User: The target is a DUF2442 domain-containing protein from Eubacterium: MAKIRDVEAKYGYRLLIELDSGNVIYLNLADKVETVRFYDLKDVKLFDEVETDGYSIYWDYKRIVISLSEIFEITSIRHKEEMENKQNAI

The starting binder is a nanobody, numbered sequentially along its chain: QVQLQESGGGLVQAGGSLRLSCVASGRSVSNDIMVWFRQAPGKERKFVAAILGSDTEYAESVKGRFTISRDNAKNTVHLQMNSLKPEDTAVYYCHSYDERTGQEYWGKGTQVTVSS

Co-folded model of the target and the binder:
């Protein structure tokens, strides 16, 4: 079972998450901070204060929490944009 | 680039077992985040299990019953499903994600049907 060793905030609402194994996950929250659940994280001072308990990452005394299973889910599904090639039409 | 092909689905009675396989081609996926998702009729696609290297994570509803594993020599990921319940009935999708490029790939899915 995976366990979080450390989390570090990076530019652009990204997080570097190190697992006990030494494996690293980059979590990109740039789209998520536009949603109601995560909107307060647009404040970079708050975003930079991310913490972990080994099983989740959290902010603001656990008011905002992302579980390890969600971390894997979010990193596994990028935001889909419709790839419309209408600009290629003459 | 990466093509994913799932197999091992089928009809099984409740309490039974199935083993799903996802074979990747095009390049090695040994450094990708490999994920199984499932989608029941009329419902949203849901996370089941993930593997990154030797690190694994599971949805709460499948912990203790399902096991994700990988065989890097065969570029394959497996999902061992034990103690199956009718609620596990879904199309199971294999997914690969390359953190370095942001590229993701989906298989076409394999149907799992658990009869009561």
């Amino acid at each position: 079972m995976a366990k979080i060793r450390d989390v570090e905030a990076k530019y652009g609402y990204r997080l570097l998450i190190e697992l006990d194994s030494g494996n690293v996950i980059y979590l990109n929250l740039a789209d998520k901070v536009e949603t109601v659940r995560f909107y307060d994280l647009k404040d970079v001072k708050l975003f930079d204060e991310v913490e972990t308990d080994g099983y989740s990452i959290y902010w603001d005394y656990k008011r905002i929490v992302i579980s390890l299973s969600e971390i894997f889910e979010i990193t596994s599904i990028r935001h889909k944009e419709e790839m419309e090639n209408k600009q290629n039409a003459i | 680039q990466v093509q994913l092909q799932e197999s091992g689905g089928g009809l099984v009675q409740a309490g039974g077992s199935l083993r799903l396989s996802c074979v990747a081609s095009g390049r090695s996926v040994s450094n990708d985040i490999m994920v199984w998702f499932r989608q029941a009729p009329g419902k949203e696609r849901k996370f089941v299990a993930a593997i990154l290297g030797s690190d694994t994570e599971y949805a709460e509803s499948v912990k203790g019953r399902f096991t994700i594993s990988r065989d890097n020599a065969k570029n394959t990921v497996h999902l061992q499903m034990n103690s199956l319940k009718p609620e596990d009935t879904a199309v199971y999708y294999c997914h690969s994600y390359d953190e370095r490029t942001g590229q993701e790939y989906w298989g076409k899915g394999t149907q799992v049907t658990v009869s009561s």

Expert: All structures and binding effects here are predictions rather than measurements, and they may be mistaken.

User: The first variant combines G53D in CDR2 with G102A in CDR3. The binder's Gly53 grazes target Asn23, and its Gly102 backbone hydrogen-bonds to target Arg78. How does the variant's affinity compare with the starting design's?

Expert: It is predicted to fall short, so the starting sequence remains the working design. No reliable pose emerges to show which change is responsible.

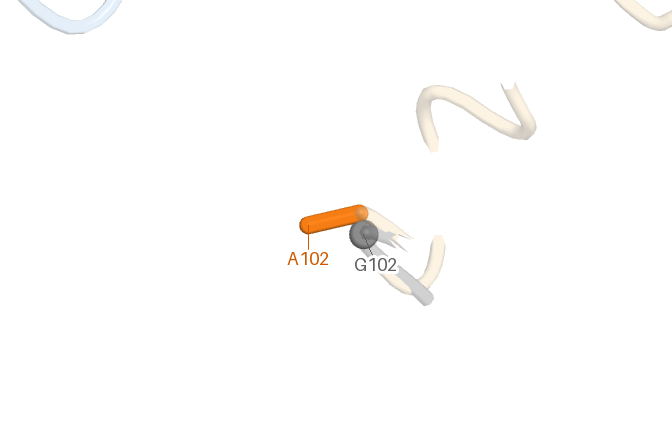
G102A is overlaid on the earlier pose, with old side chains gray, new ones orange and target residues blue, though none is near enough to appear here. Each close-up shows one of several predicted models, with close polar atoms joined by dashes; some don't hold up in repeat predictions, and the text doesn't count them.

User: V35A shortens a CDR1 valine that rests against target Ser76. Would this variant be preferred for engaging the target?

Expert: No, the working design is predicted to bind better. The variant's placement is uncertain, but alanine may leave a gap at the interface or within the nanobody.

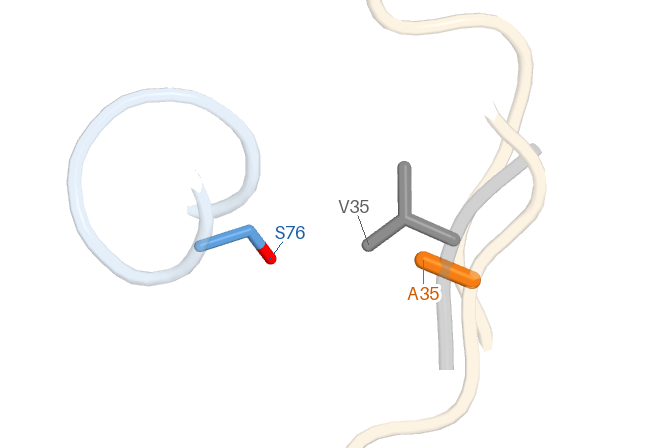
V35A is shown with target Ser76.

User: Y97N replaces a CDR3 ring lying against target Thr75 and Ser76. Does it weaken the binder's hold?

Expert: No, the predicted hold is about the same, and Tyr97 stays. Asn97 hydrogen-bonds to the backbone of target Thr75, while binder Glu99 loses target Ile25 and Tyr26, and binder Glu104 loses its salt bridge to target Arg78. The new bond may offset those losses.

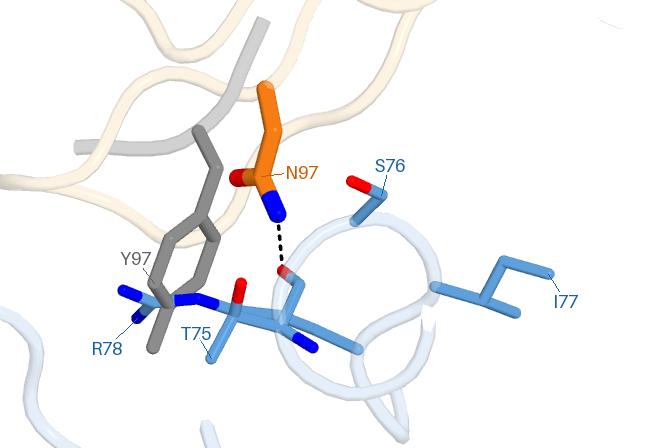
Y97N is shown with target Thr75, Ser76, Ile77 and Arg78.

User: In CDR2, Asp55 contacts target Ala2 and Leu19 and hydrogen-bonds to Ser21 and Asn23. In CDR3, Glu99 meets target Ile25 and bonds to the Tyr26 backbone. Should D55N with E99V count as a gain in binding?

Expert: No, a large loss is predicted, with no dependable pose. Valine's side chain cannot hydrogen-bond, and asparagine alters a polar network, so either change could contribute.

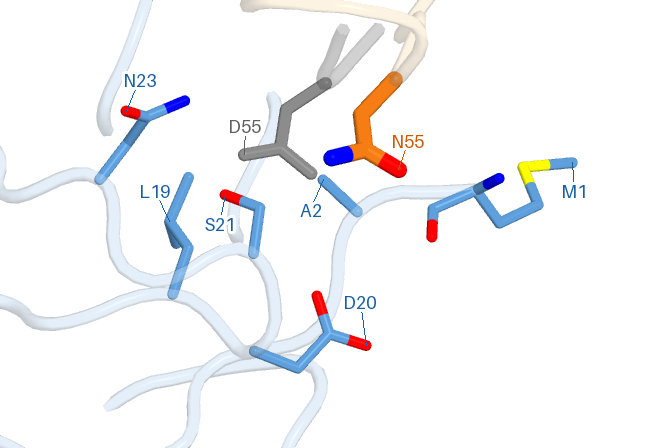
D55N is shown with target Ala2, Leu19, Ser21 and Asn23.

User: I33H replaces a CDR1 isoleucine that leans on target Phe72. How does its affinity compare with the working design's?

Expert: Its predicted affinity is lower. The contacts cannot be placed reliably, but a polar ring may suit the target's phenylalanine less well than a hydrocarbon side chain does.

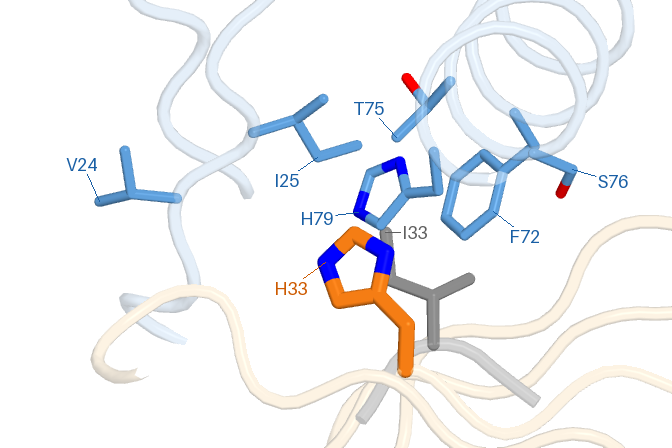
I33H is shown with target residues including Ile25, Phe72, Thr75 and Ser76.

User: Glu57 in CDR2 sits against target Leu68, Ser69 and Phe72, and binder Gly102 has its backbone bond to target Arg78. Would E57V with G102E be preferred?

Expert: Yes, it is predicted to bind far better, and both changes enter the working design. Val57 touches the same three residues, while Glu102 has no stable target contact. Binder Val35 and Glu99 lose their packing with target Ser76 and Ile25 respectively, and binder Glu104 loses its salt bridge. A compact, uncharged side chain plausibly suits the largely hydrophobic patch better than glutamate, though neither change is tested alone.

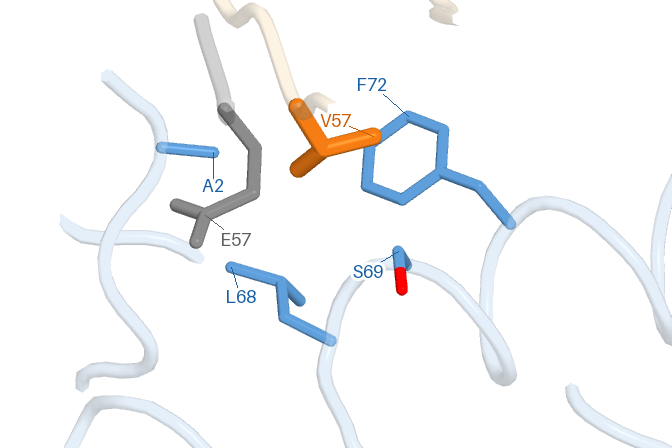
E57V is shown with target Ala2, Leu68, Ser69 and Phe72.

User: V57Q with Y58R replaces the valine on that patch and the neighboring binder tyrosine, which only brushes target Ser69. Does the pair reduce the hold?

Expert: Yes, the predicted hold is much weaker. Gln57 keeps the three contacts and adds a hydrogen bond to target Ser69, which Arg58 merely skims. A longer polar residue may fit the patch poorly, but the arginine could also be responsible.

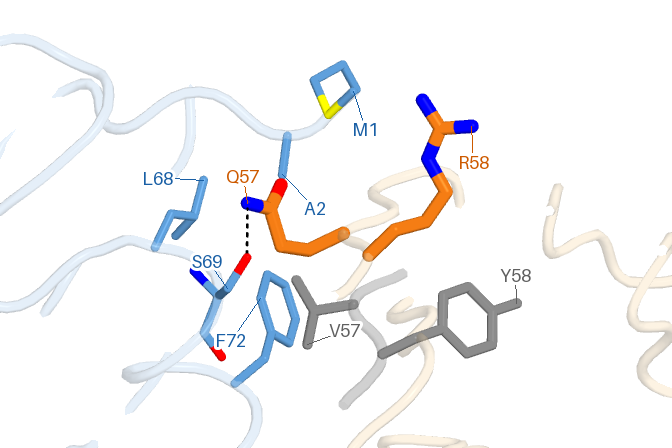
V57Q and Y58R are shown with target Met1, Ala2, Leu68, Ser69 and Phe72.

User: E102K reverses the charge of a binder residue with no lasting target contact. Is this a gain-of-binding variant?

Expert: No, the predicted effect is neutral, so Glu102 stays. The Lys102 backbone hydrogen-bonds to target Arg78, while binder Ile33 loses target Phe72 and binder Glu99 loses its bond to target Tyr26. The sign of the charge here seems to matter little.

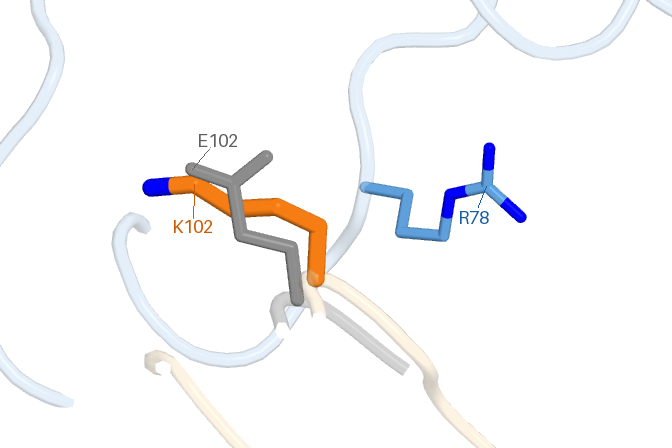
E102K is shown with target Arg78.

User: V57L with Y58L again changes the valine on target Leu68, Ser69 and Phe72 and the tyrosine grazing Ser69. How does its affinity compare?

Expert: It is predicted to fall far short. Leu57 keeps those contacts and adds target Met1, Leu58 makes no consistent contact, and binder Leu52 gains target Ile25. The added contacts do not explain the loss, which may reflect leucine's shape at 57 or the missing tyrosine.

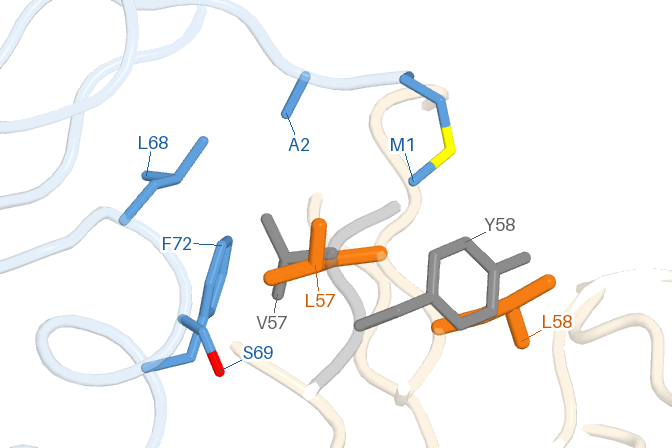
V57L and Y58L are shown with target Met1, Ala2, Leu68, Ser69 and Phe72.

User: I33V trims one carbon from the side chain touching target Phe72. Would it be preferred over the working design?

Expert: No, the working design is expected to bind better. Val33 still reaches that phenylalanine but probably fills the space beside it less completely.

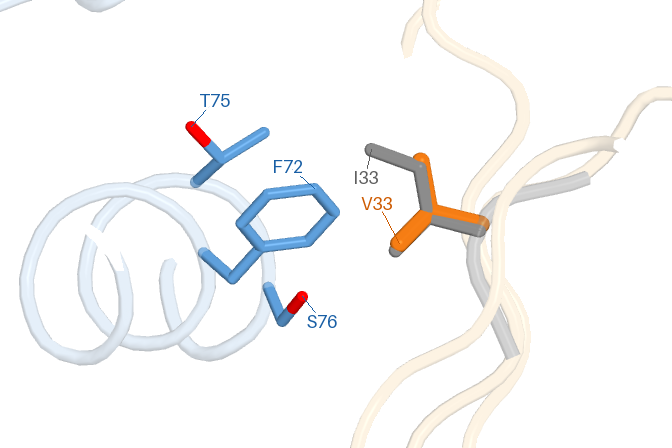
I33V is shown with target Phe72, Thr75 and Ser76.

User: G53Q with D55F replaces the glycine near target Asn23 and the aspartate bonded to target Ser21 and Asn23. Does this loosen the hold?

Expert: Yes, the computed hold drops sharply, and no trustworthy pose emerges. Phenylalanine cannot make the aspartate's hydrogen bonds, and either larger residue might crowd CDR2.

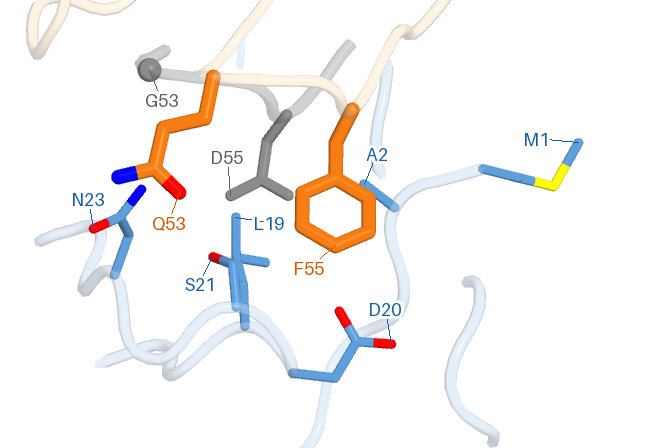
D55F and G53Q are shown with target Ala2, Leu19, Ser21 and Asn23.

User: V57T introduces a hydroxyl where valine meets target Leu68, Ser69 and Phe72. Should it be considered a gain?

Expert: No, predicted binding is about level, and Val57 stays. Thr57 keeps target Ser69 and Phe72 but loses Leu68, while binder Tyr97 gains target Arg78. Threonine shares valine's small, beta-branched shape, which suggests that shape matters more here than strict hydrophobicity.

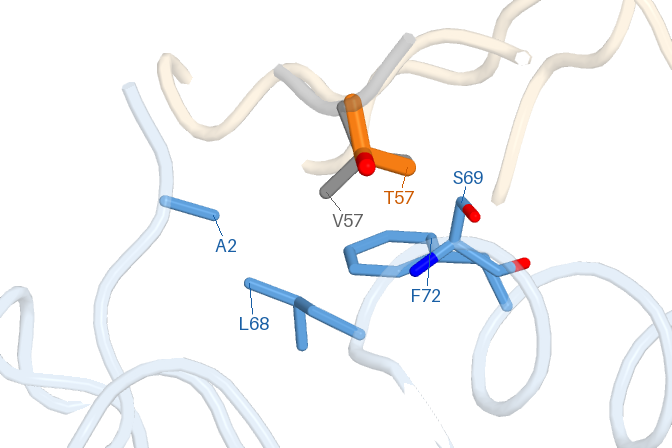
V57T is shown with target Ala2, Leu68, Ser69 and Phe72.

User: E99Q neutralizes the CDR3 glutamate that hydrogen-bonds to the backbone of target Tyr26. How does its affinity compare?

Expert: It is predicted to outperform the working design by a wide margin, and Gln99 is carried forward. It bonds to the backbones of target Val24 and Tyr26 and nestles against Ile25, Tyr26 and Thr75. Binder Tyr97 also gains target Arg78. Unlike a carboxylate, an amide both donates and accepts hydrogen bonds, which probably suits this target strand.

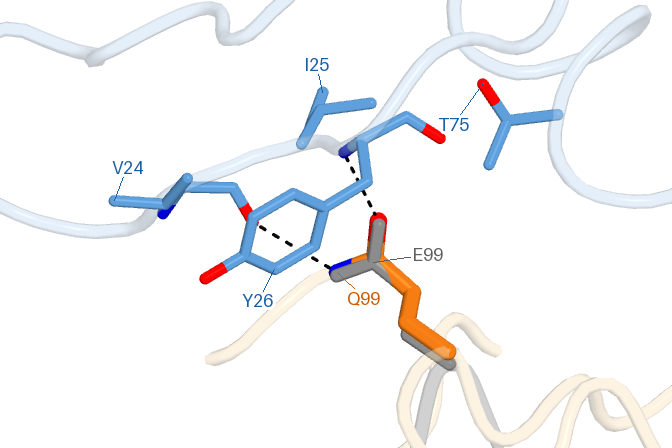
E99Q is shown with target Val24, Ile25, Tyr26 and Thr75.

User: G53L adds a side chain where glycine lightly touches target Asn23. Would this variant be preferred?

Expert: No, the working design is predicted to bind far better. Leu53 lies against target Asn23, but binder Leu52 loses both its packing and its backbone hydrogen bond there. Target Ser76 also trades binder Tyr97 for Phe37. Glycine's small size or flexibility probably lets CDR2 settle onto the strand.

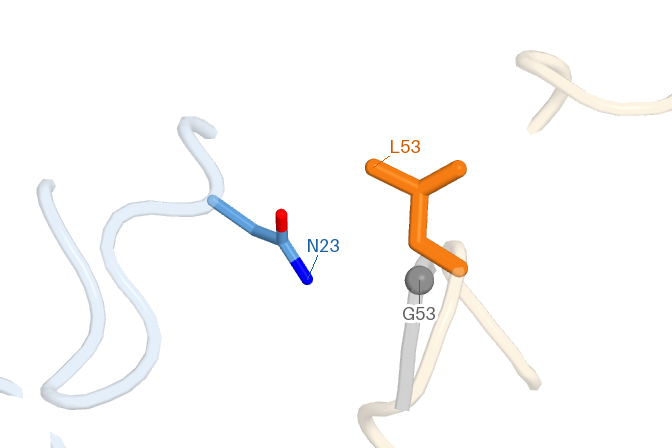
G53L is shown with target Asn23.

User: D55V with Q99E changes the aspartate bonded to target Ser21 and Asn23 and the glutamine bonded to target Val24 and Tyr26. Is the hold reduced?

Expert: Yes, the predicted hold is greatly reduced, and the pose is unresolved. Q99E undoes an earlier gain, and valine at 55 cannot form side-chain hydrogen bonds, so both may contribute.

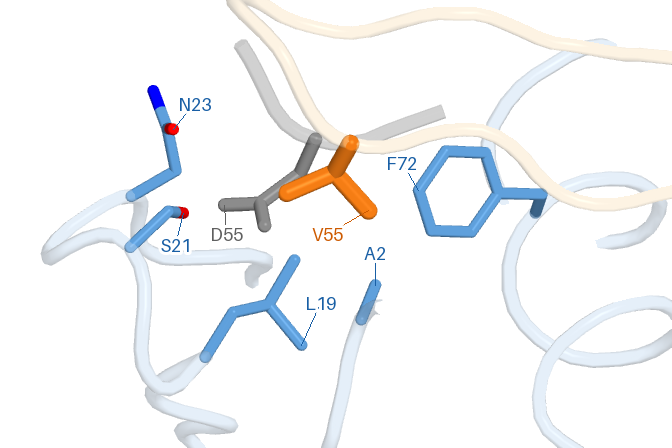
D55V is shown with target Ala2, Leu19, Ser21, Asn23 and Phe72.

User: Q99N shortens the amide side chain that reaches target Val24, Ile25, Tyr26 and Thr75. Does it count as a gain in binding?

Expert: No, the predicted loss is large. Asn99 retains target Ile25 and the Tyr26 backbone bond, but loses the Val24 bond and the packing against Tyr26 and Thr75. Binder Tyr97 loses target Ser76 and Arg78, although binder Phe37 and Phe47 gain contacts. The amide apparently needs glutamine's reach.

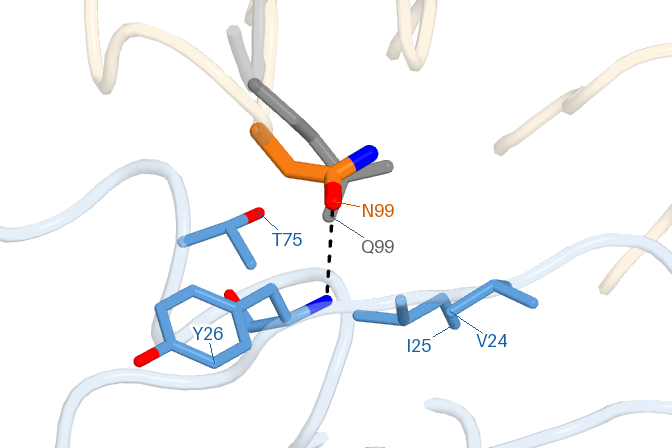
Q99N is shown with target Val24, Ile25, Tyr26 and Thr75.

User: I33N replaces the isoleucine that now rests on target Phe72 and Thr75. How does its affinity compare?

Expert: Its modelled affinity falls far short. Asn33 only skims target Phe72, Thr75 and Ser76. Binder Tyr97 and Gln99 also lose some packing, while binder Phe37 gains target Ser76. Isoleucine's nonpolar bulk may both cover the target helix and support CDR3.

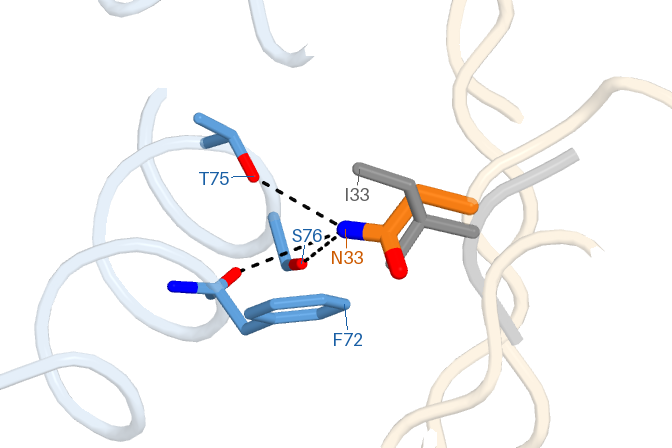
I33N is shown with target Phe72, Thr75 and Ser76.

User: Binder Asp55 contacts target Ala2, Leu19, Ser21 and Asn23, while Glu104 in CDR3 just brushes target Ser76 through His79. Would D55N with E104Y be preferred?

Expert: No, the working design is predicted to bind much better. Asn55 keeps the aspartate's contacts, and Tyr104 lies against target Ser76, Ile77, Arg78 and Glu81, bonding to the Arg78 backbone. However, binder Leu52 loses its backbone bond to target Asn23, and binder Tyr97 and Gln99 lose target Arg78 and Thr75 respectively. These losses may outweigh the gains, but neither change can be singled out.

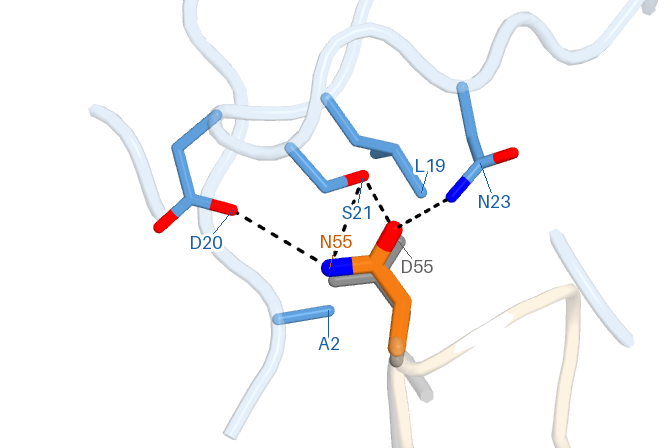
D55N is shown with target Ala2, Leu19, Asp20, Ser21 and Asn23.

User: Which design is best overall?

Expert: The working design with E57V, E99Q and G102E is predicted to bind far better than the start, with a confidently modelled interface. Its sequence is: QVQLQESGGGLVQAGGSLRLSCVASGRSVSNDIMVWFRQAPGKERKFVAAILGSDTVYAESVKGRFTISRDNAKNTVHLQMNSLKPEDTAVYYCHSYDQRTEQEYWGKGTQVTVSS

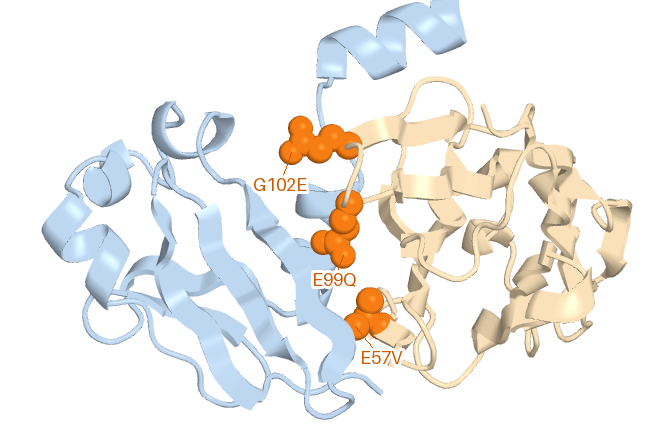
The final complex shows the target in pale blue and the binder in pale orange, with the changed side chains Val57, Gln99 and Glu102 as orange spheres.

User: What does this target want from a binder?

Expert: The predictions favor closely fitted side chains around target Phe72. That means isoleucine at binder position 33 and a small, beta-branched valine or threonine at 57, with binder Phe47, Ala50 and Leu52 completing the patch. Further along, binder His95 and Tyr97 meet target Ser76, although asparagine is tolerated at 97.

Along the target's strands, they favor well-placed hydrogen bonds. Glutamine at binder position 99 has the length and the amide to engage the backbones of target Val24 and Tyr26. Glycine at 53 appears to preserve the bond from binder Leu52 to target Asn23. Binder Asp55, which bonds to target Ser21 and Asn23, looks worth keeping, though every replacement comes with a second change. Binder position 102 accepts either charge.

The predictions argue against bulk at 53, smaller or polar residues at 33, alanine at 35, a shorter or acidic residue at 99 and, less certainly, longer side chains at 57 or loss of the tyrosine at 58. Extra contacts alone do not ensure better predicted binding, especially when existing hydrogen bonds are lost.